# Design review: a nanobody against a YkgJ family cysteine cluster protein

The target is a YkgJ family cysteine cluster protein from a Leptospiraceae bacterium, possibly a single domain of it. Its site combines helices, short strands and loops, with aromatic side chains flanked by charged ones. The binder is a 116-residue nanobody. All structures and binding effects here are computed, not measured.

Target: MPSEEDPKLFERTTVKGLRAVLSPRKSFDFSCTACGKCCRGPGSVYFTPDDLKAVEEHLGLDAAGKADLRGRLIQAEENGYYVHRAGGACRLLGSDNRCTVYPVRPLQCRTYPFWPSSFVSRTDLEALAEECPGTLKGKGRRYSLLSTARRVNKTRRQFLEAQKEPDEHFMI

Starting binder: EVQLVESGGGLVQAGGSLRLSCAASGSISSFNAIGWYRQAPGKQRVVVASIIFVEVLLYSNSVKGRFTISRDNAKNTVYLQMNSLKPEDTAVYYCWLGRRNQGDYWGQGTQVTVSS

The two are predicted to dock like this:
Amino acid sequence: MPSEEDPKLFERTTVKGLRAVLSPRKSFDFSCTACGKCCRGPGSVYFTPDDLKAVEEHLGLDAAGKADLRGRLIQAEENGYYVHRAGGACRLLGSDNRCTVYPVRPLQCRTYPFWPSSFVSRTDLEALAEECPGTLKGKGRRYSLLSTARRVNKTRRQFLEAQKEPDEHFMI
Amino acid sequence: EVQLVESGGGLVQAGGSLRLSCAASGSISSFNAIGWYRQAPGKQRVVVASIIFVEVLLYSNSVKGRFTISRDNAKNTVYLQMNSLKPEDTAVYYCWLGRRNQGDYWGQGTQVTVSS
């Protein structure tokens, strides 16, 4: 069993693993096309406590506005995260099809598309390409395998560091 | 469309253990949020344990140290190992998978009853 702070846990995405997943491509490419799809689909957006504070400050909310945001739009969960459960378009998506809090968008949104789940297998990578037109079309910024691995591993670290509780890891 | 079926619930005495399983009808590796929720009679469904972004384990304070969430992507199965069970753990336990733009999927639930 690894220890609580095993450095390999943060670096589980490797160049060798990515080479297998991305083959025959030799790099990953991505640029946001501003299509709005990541803000319009169903599912949940997770906010760390720091994400929530940054959003409240960016929007200039007074106490009543903060209470409205937390009581109506972003629900606290017992695990220390806040969740916006959207059945469709994210409530923070503006009428101009742009995120109203883009500069302070939550960690989940800031780290997209470099989520570890998208780079586990070829099937996962294909799912990413289907949901985001800015990925794997040859037109975006190119990221070497090493740069991609580093960004995916950074995403792991950022989410683990955002936890308030001791790091707990289940061994299978 | 993914369907989830929980199993492993039942009646157990306080201090005992149960292991819940959640079998998915499709691949779970593409979901970036996997979890267990529970709903006690008359209460809201609340999170118990989750794995977000493949590797980040989150637990509610009431189960930390006693419950362990895990997954087996090859078997498309999610687990919840529950040790040192208390009567307060009595609830219907739901498996859940989520990914932004693909949606949230819920199982039908499995009853866990912990007698004193």
């Amino acid at each position: 069993m690894p220890s609580e702070e095993d450095p390999k846990l943060f670096e589980r995405t490797t160049v060798k693993g990515l080479r297998a997943v991305l083959s025959p491509r030799k790099s990953f490419d991505f640029s946001c096309t501003a299509c709005g799809k990541c803000c319009r689909g169903p599912g949940s957006v997770y906010f760390t406590p720091d994400d929530l504070k940054a959003v409240e400050e960016h929007l200039g909310l007074d106490a009543a506005g903060k209470a409205d945001l937390r009581g109506r739009l972003i629900q606290a969960e017992e695990n220390g995260y806040y969740v916006h459960r959207a059945g469709g378009a994210c409530r923070l998506l503006g009428s101009d099809n742009r995120c109203t809090v883009y500069p302070v968008r939550p960690l989940q949104c800031r780290t997209y598309p470099f989520w570890p789940s998208s780079f586990v297998s070829r099937t996962d990578l294909e799912a990413l390409a289907e949901e985001c037109p800015g990925t794997l079309k040859g037109k975006g910024r190119r990221y070497s395998l090493l740069s991609t691995a580093r960004r995916v591993n950074k995403t792991r670290r950022q989410f683990l560091e955002a936890q308030k509780e001791p790091d707990e890891h289940f061994m299978i | 469309e993914v369907q989830l079926v929980e199993s492993g619930g039942g009646l157990v005495q306080a201090g005992g253990s149960l292991r819940l399983s959640c079998a998915a009808s499709g691949s779970i590796s593409s979901f970036n949020a996997i979890g267990w929720y529970r709903q006690a009679p008359g209460k809201q469904r609340v999170v118990v344990a989750s794995i977000i972004f493949v590797e980040v384990l989150l637990y509610s304070n009431s189960v930390k140290g006693r419950f362990t969430i895990s997954r087996d992507n090859a078997k498309n199965t999610v687990y919840l190992q529950m040790n040192s069970l208390k009567p307060e753990d009595t609830a219907v336990y739901y498996c859940w998978l989520g990914r932004r733009n693909q949606g949230d999927y819920w199982g039908q639930g499995t009853q866990v009853t912990v007698s004193s």

Numbering is sequential along each chain, with no antibody scheme. Initially, the binder's CDR1 lies near target W115 and D124, CDR2 against target Y81 and F159, and CDR3 along the target's C38–G43 stretch. Each step mutates the reference, meaning the best binder so far.

## CDR3 and CDR1 around target E131 and W115

Step 1. If G98S+N101T is introduced into CDR3, binding is predicted to improve. Binder N101 rests on target C38 and hydrogen-bonds to the backbone of G41 and P42; threonine instead contacts and hydrogen-bonds to target E131. Binder S98 only grazes target S44, where glycine had no steady partner. The pair shares the credit and becomes the reference.

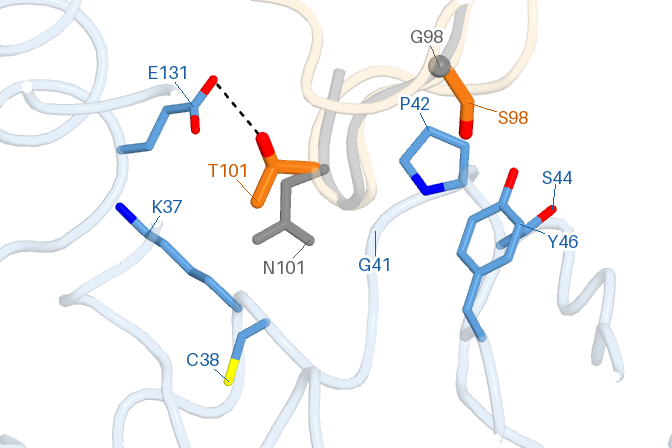
N101T and G98S near target C38, S44 and E131, with old side chains gray, new ones orange and target residues blue. Only one of the repeated predictions is pictured each time, with dashes for its possible hydrogen bonds; the text counts only contacts that most of the models share.

Step 2. With N32P+R99G, the binder is expected to bind far worse. The CDR1 asparagine lies against target W115, and the CDR3 arginine forms a salt bridge with target E131. The mutant cannot be placed reliably, so lost charge and altered loop flexibility are only possible explanations. The reference stands.

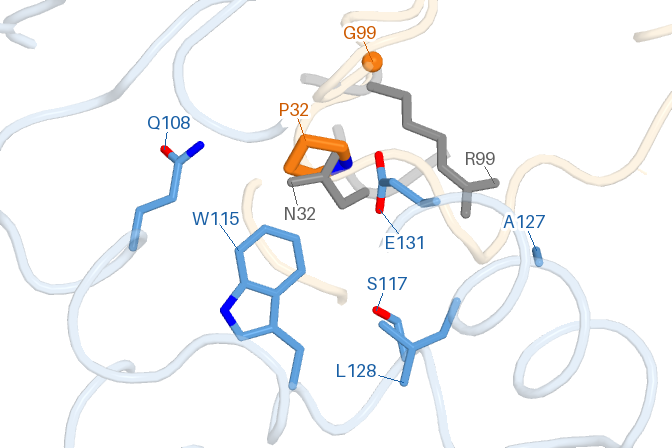
R99G and N32P beside target W115 and E131.

Step 3. Predicted affinity after N32F+Q102S: improved. Where asparagine meets only target W115, phenylalanine reaches Y46, Q108, W115 and F159, and the binder repositions. Binder position 102 in CDR3 skims target P42 either way. Filling an aromatic pocket is the likely gain, though it is not isolated. Both mutations are kept.

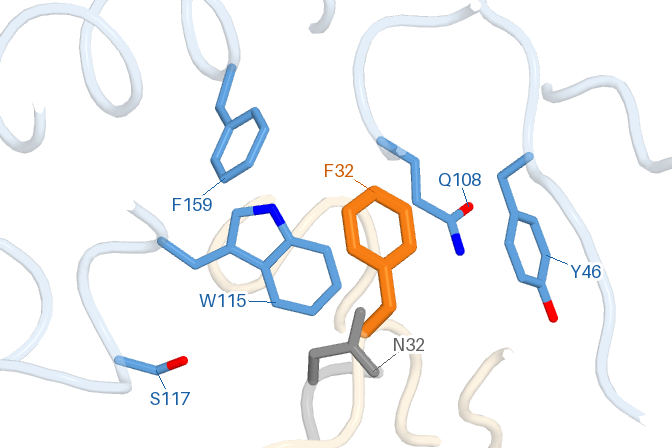
N32F among target Y46, Q108, W115 and F159.

## CDR2 and its neighboring loops, from target N79 to C38

Step 4. Under L58F+T101S, modelled affinity drops sharply. The CDR2 phenylalanine adds target E78 to leucine's contact with N79, and the pose moves. The serine keeps threonine's hydrogen bond to target E131 but loses its contact with K37. Extra bulk at 58 or the missing methyl at 101 could be responsible, and neither mutation is retained.

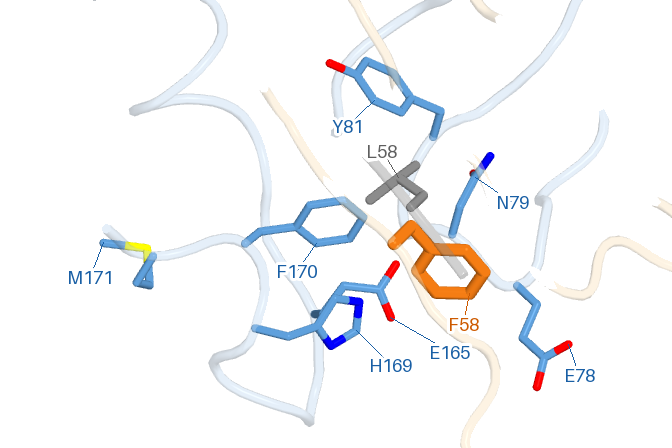
L58F beside target E78, N79 and Y81.

Step 5. With F32Y+L57Y in place, predicted binding is far weaker than for the reference. Binder Y32 retains only target W115 of phenylalanine's partners, suggesting the pocket accommodates a hydroxyl poorly. In CDR2, Y57 gains real contact with target M1, P2 and F10 and a backbone hydrogen bond to Q163, yet the pair is dropped.

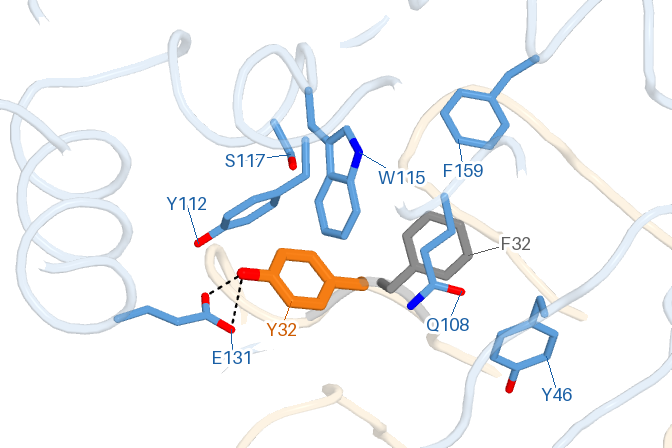
F32Y near target Y46, Q108, W115 and F159.

Step 6. If F53Y+R100K is introduced, binding is expected to weaken greatly. Binder R100 hydrogen-bonds to the backbone of target C38, C39, G41, G43 and G88. Lysine keeps the charge but merely rests against C38, so charge alone seems insufficient. In CDR2, Y53 trades target Y46 and T48 for Y81, L107 and Q108, which may also cost. The reference is unchanged.

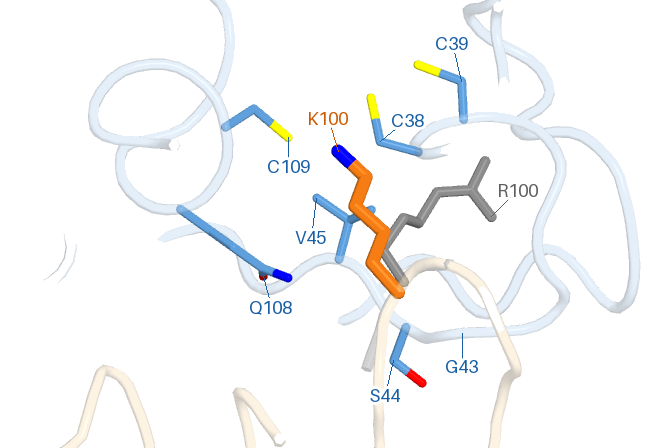
R100K beside target C38, C39 and G43.

Step 7. If S98R is made, the binder is predicted to bind far worse. The serine only brushes target Y46, and with arginine no dependable complex emerges. Since glycine and serine both fit, limited room is a plausible cause, as is repulsion from nearby target R85. Serine stays.

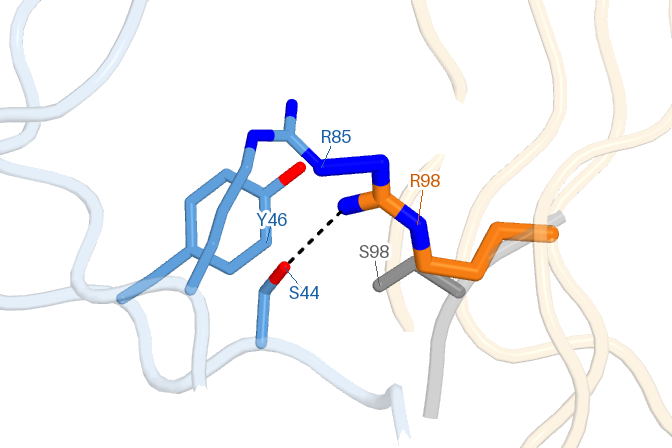
S98R near target S44, Y46 and R85.

Step 8. Computed affinity after L58N: improved. Like leucine, asparagine sits against target N79, and a small amide plausibly suits that polar neighbor. Binder V54 and E55 gain contacts with target F10 and L160, respectively, while binder R19 loses a salt bridge to target E5. The contacts offer no clear cause, but this mutation acts alone and joins the reference.

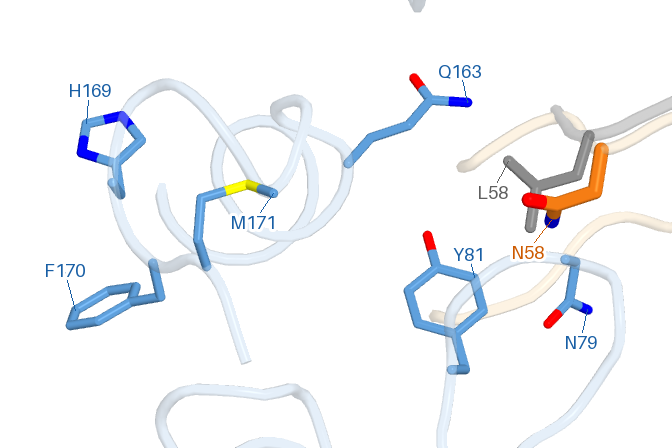
L58N beside target N79, Y81 and Q163.

Step 9. Under I52N+T101R, predicted affinity falls steeply. In CDR2, isoleucine lies against target Y46 and Y81; asparagine leaves both for F159 and I172 as the binder shifts. Binder R101 meets target C38 and gives up threonine's hydrogen bond to E131. Either the lost hydrophobic contact or the larger CDR3 residue may matter, and both mutations are discarded.

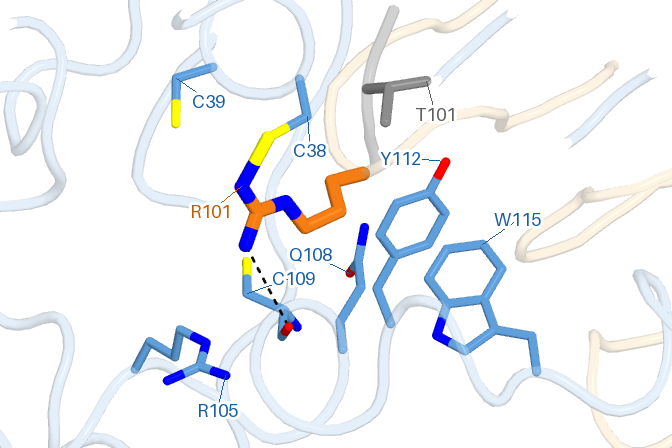
T101R near target C38, Q108 and Y112, with the old binder laid onto the new pose.

## The rim at target S117 and D124, and contacts across the site

Step 10. With S29V+L57A in place, modelled binding is weaker than for the reference. The CDR1 valine still meets target S117 and D124, but the backbone hydrogen bond to S117 disappears. Alanine loses leucine's contact with target L9, and binder F32 slips off target F159. The cost may lie in this looser packing, and the pair is set aside.

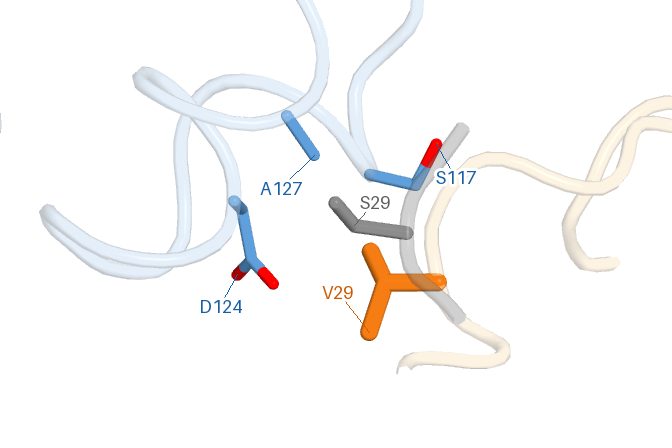
S29V beside target S117, D124 and A127.

Step 11. If S30D+R100N is introduced, binding is predicted to weaken markedly. Replacing a lightly engaged CDR1 serine, aspartate puts a negative charge close to target E131. Asparagine hardly reaches target C38 and Q108, with nothing to replace arginine's backbone hydrogen bonds. Repulsion and an underfilled site probably both contribute. Neither mutation is kept.

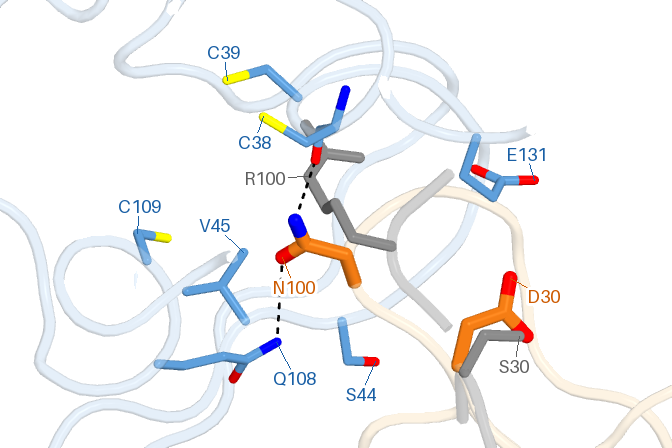
R100N and S30D near target C38, Q108 and E131.

Step 12. If S29G is made, the binder is expected to bind about equally well. Glycine loses serine's hold on target S117 and D124, but in the shifted pose binder S30 hydrogen-bonds to target S118 and binder F31 to target S117. These neighbors appear to compensate, making the serine replaceable. The reference keeps it nonetheless.

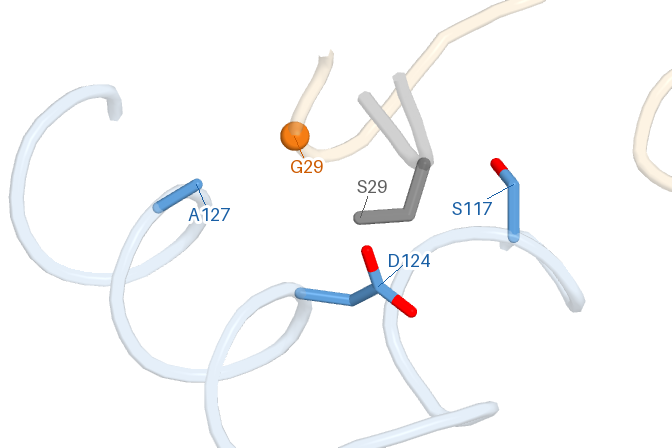
S29G beside target S117, D124 and A127.

Step 13. Predicted affinity after S50T: reduced. Both side chains make only glancing contact with target N79. The added CDR2 methyl accompanies a shift in which binder Y37 gains hydrogen bonds to target E77 and R85, while binder S29 leaves target S117 and D124. Any penalty looks indirect, and S50 remains.

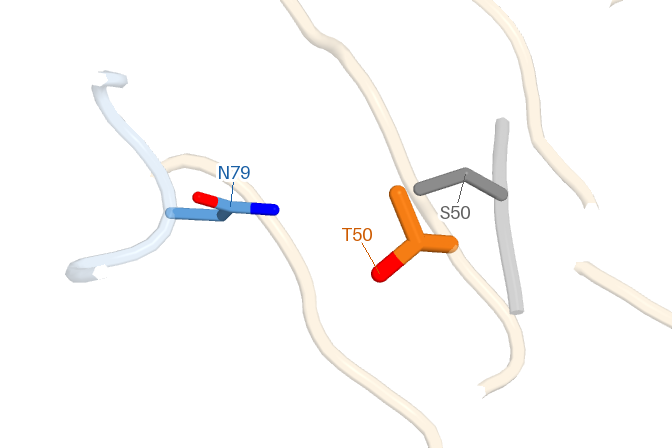
S50T next to target N79.

Step 14. Under V54A+T101L, computed affinity goes down. The CDR2 valine contacts target F10, W115 and F159, whereas alanine scarcely reaches S117. Leucine lies against target K37, C38 and E131 but cannot form threonine's hydrogen bond. Either loss could explain the result, so the reference stands.

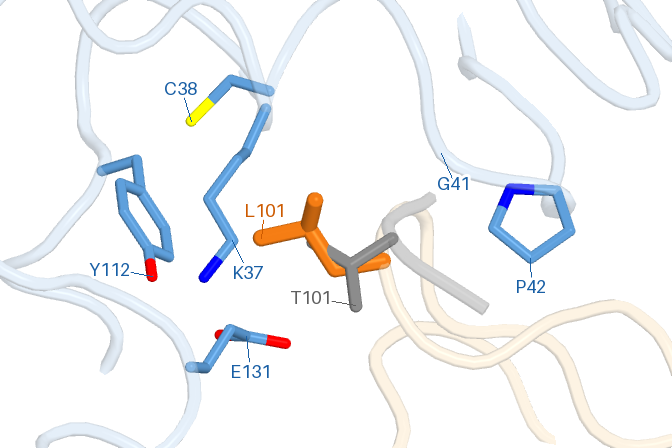
T101L beside target K37, C38 and E131.

## The target's C38 pocket and the W115 and R156 helical region

Step 15. With R100P+S102H in place, predicted binding is much weaker than for the reference. Proline keeps a backbone hydrogen bond with target G43 and touches W115, but abandons arginine's other partners. Histidine gains a hydrogen bond to target E131, apparently too little to offset the vacated space. The pair is dropped.

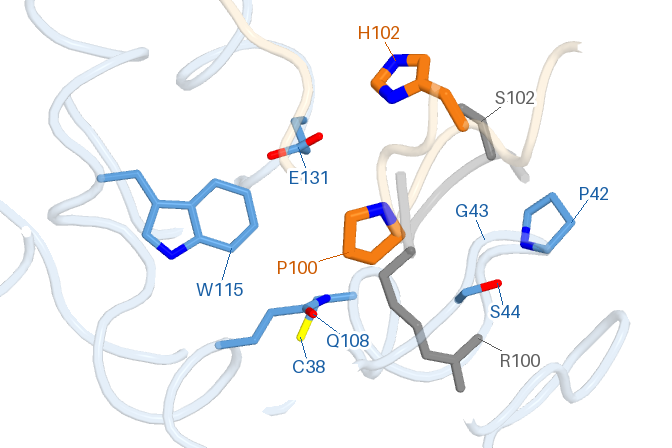
R100P and S102H near target G43, W115 and E131.

Step 16. If S27N+F32Y is introduced into CDR1, binding is expected to weaken greatly. Binder S27 is only marginally in contact with target D124 and A127, while F32 fills the aromatic pocket. The mutant yields no trustworthy placement and is discarded. Together with step 5, this casts suspicion on the tyrosine hydroxyl, although F32Y is never tested alone.

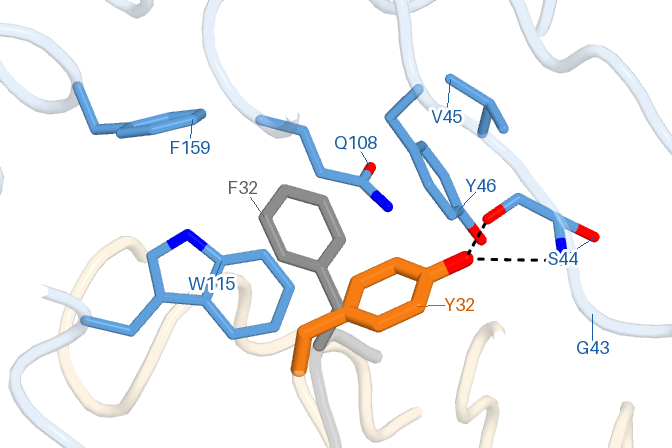
F32Y among target Y46, Q108, W115 and F159.

Step 17. With I52M+E55Y in CDR2, the binder is predicted to bind far worse. Methionine keeps isoleucine's partners, target Y46 and Y81. Tyrosine hydrogen-bonds to the backbone of target R156 but forfeits glutamate's salt bridge with it, and binder F32 loses target F159. The missing charge is a plausible cause. Neither mutation is retained.

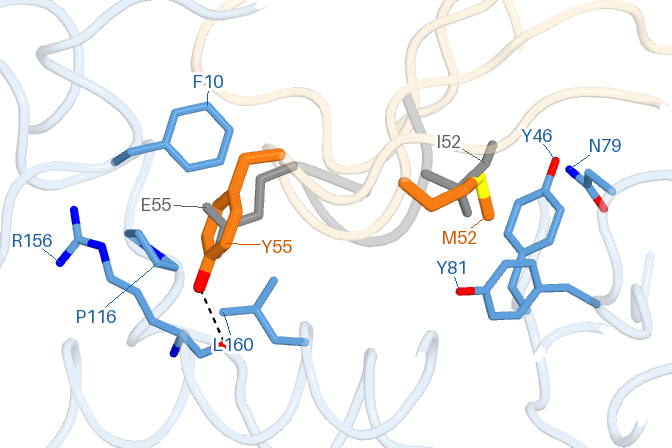
E55Y and I52M near target Y46, Y81 and R156.

Step 18. Modelled affinity after E55D+R100F: improved. The shorter acid forms salt bridges with both target R12 and R156. Phenylalanine gives up arginine's side-chain hydrogen bonds, keeps the backbone bond with target G43, and nestles against C38, Q108, C109, Y112 and W115 in a shifted pose. This suggests a large, flat group can serve through packing as well as hydrogen bonding. The credit is shared, and the pair is kept.

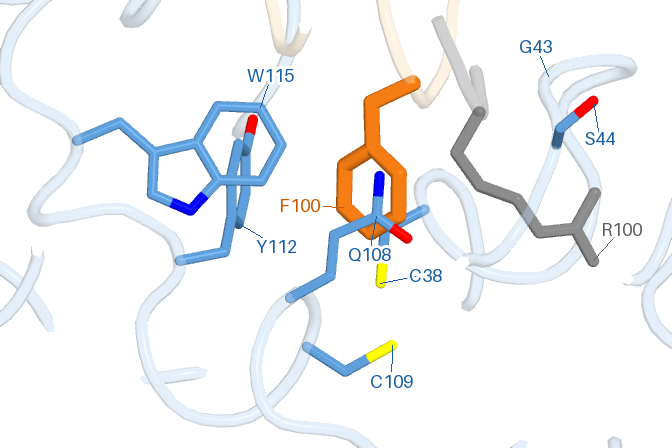
R100F among target C38, Q108, C109, Y112 and W115.

## What this target wants

The best design comes from step 18 and carries N32F+E55D+L58N+G98S+R100F+N101T+Q102S. It is predicted to bind far better than the starting binder, with a confidently modelled interface.

Final binder: EVQLVESGGGLVQAGGSLRLSCAASGSISSFFAIGWYRQAPGKQRVVVASIIFVDVLNYSNSVKGRFTISRDNAKNTVYLQMNSLKPEDTAVYYCWLSRFTSGDYWGQGTQVTVSS

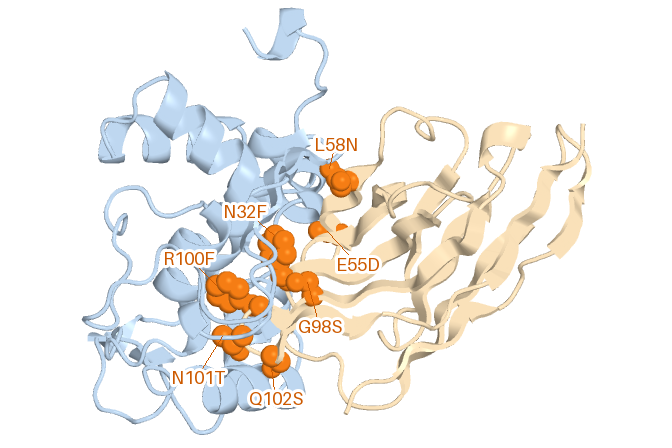
The whole final complex, with the target pale blue, the binder pale orange and side chains that differ from the start as orange spheres.

The predictions favor a hydrophobic core: binder F32 and F53 against target W115 and F159, binder I52 against target Y81, and binder V54 beside target P116. Binder position 100 favors a large, planar side chain near target C38, either arginine or, paired with D55, phenylalanine.

Around that core, they favor complementary charges: an acid at binder 55 for target R12 and R156, binder R99 for target E131, and binder D104 for target R85. Asparagine suits binder 58, finally hydrogen-bonding to target N79 and Q163. Small residues suit binder 50 and 98, and threonine is the preferred choice at 101.

The predictions disfavor S98R and S50T individually. On the weaker evidence of paired mutations, they also argue against tyrosine or proline at binder 32, an acid at 30, an aromatic at 55 or 58, and lysine, asparagine or proline at 100.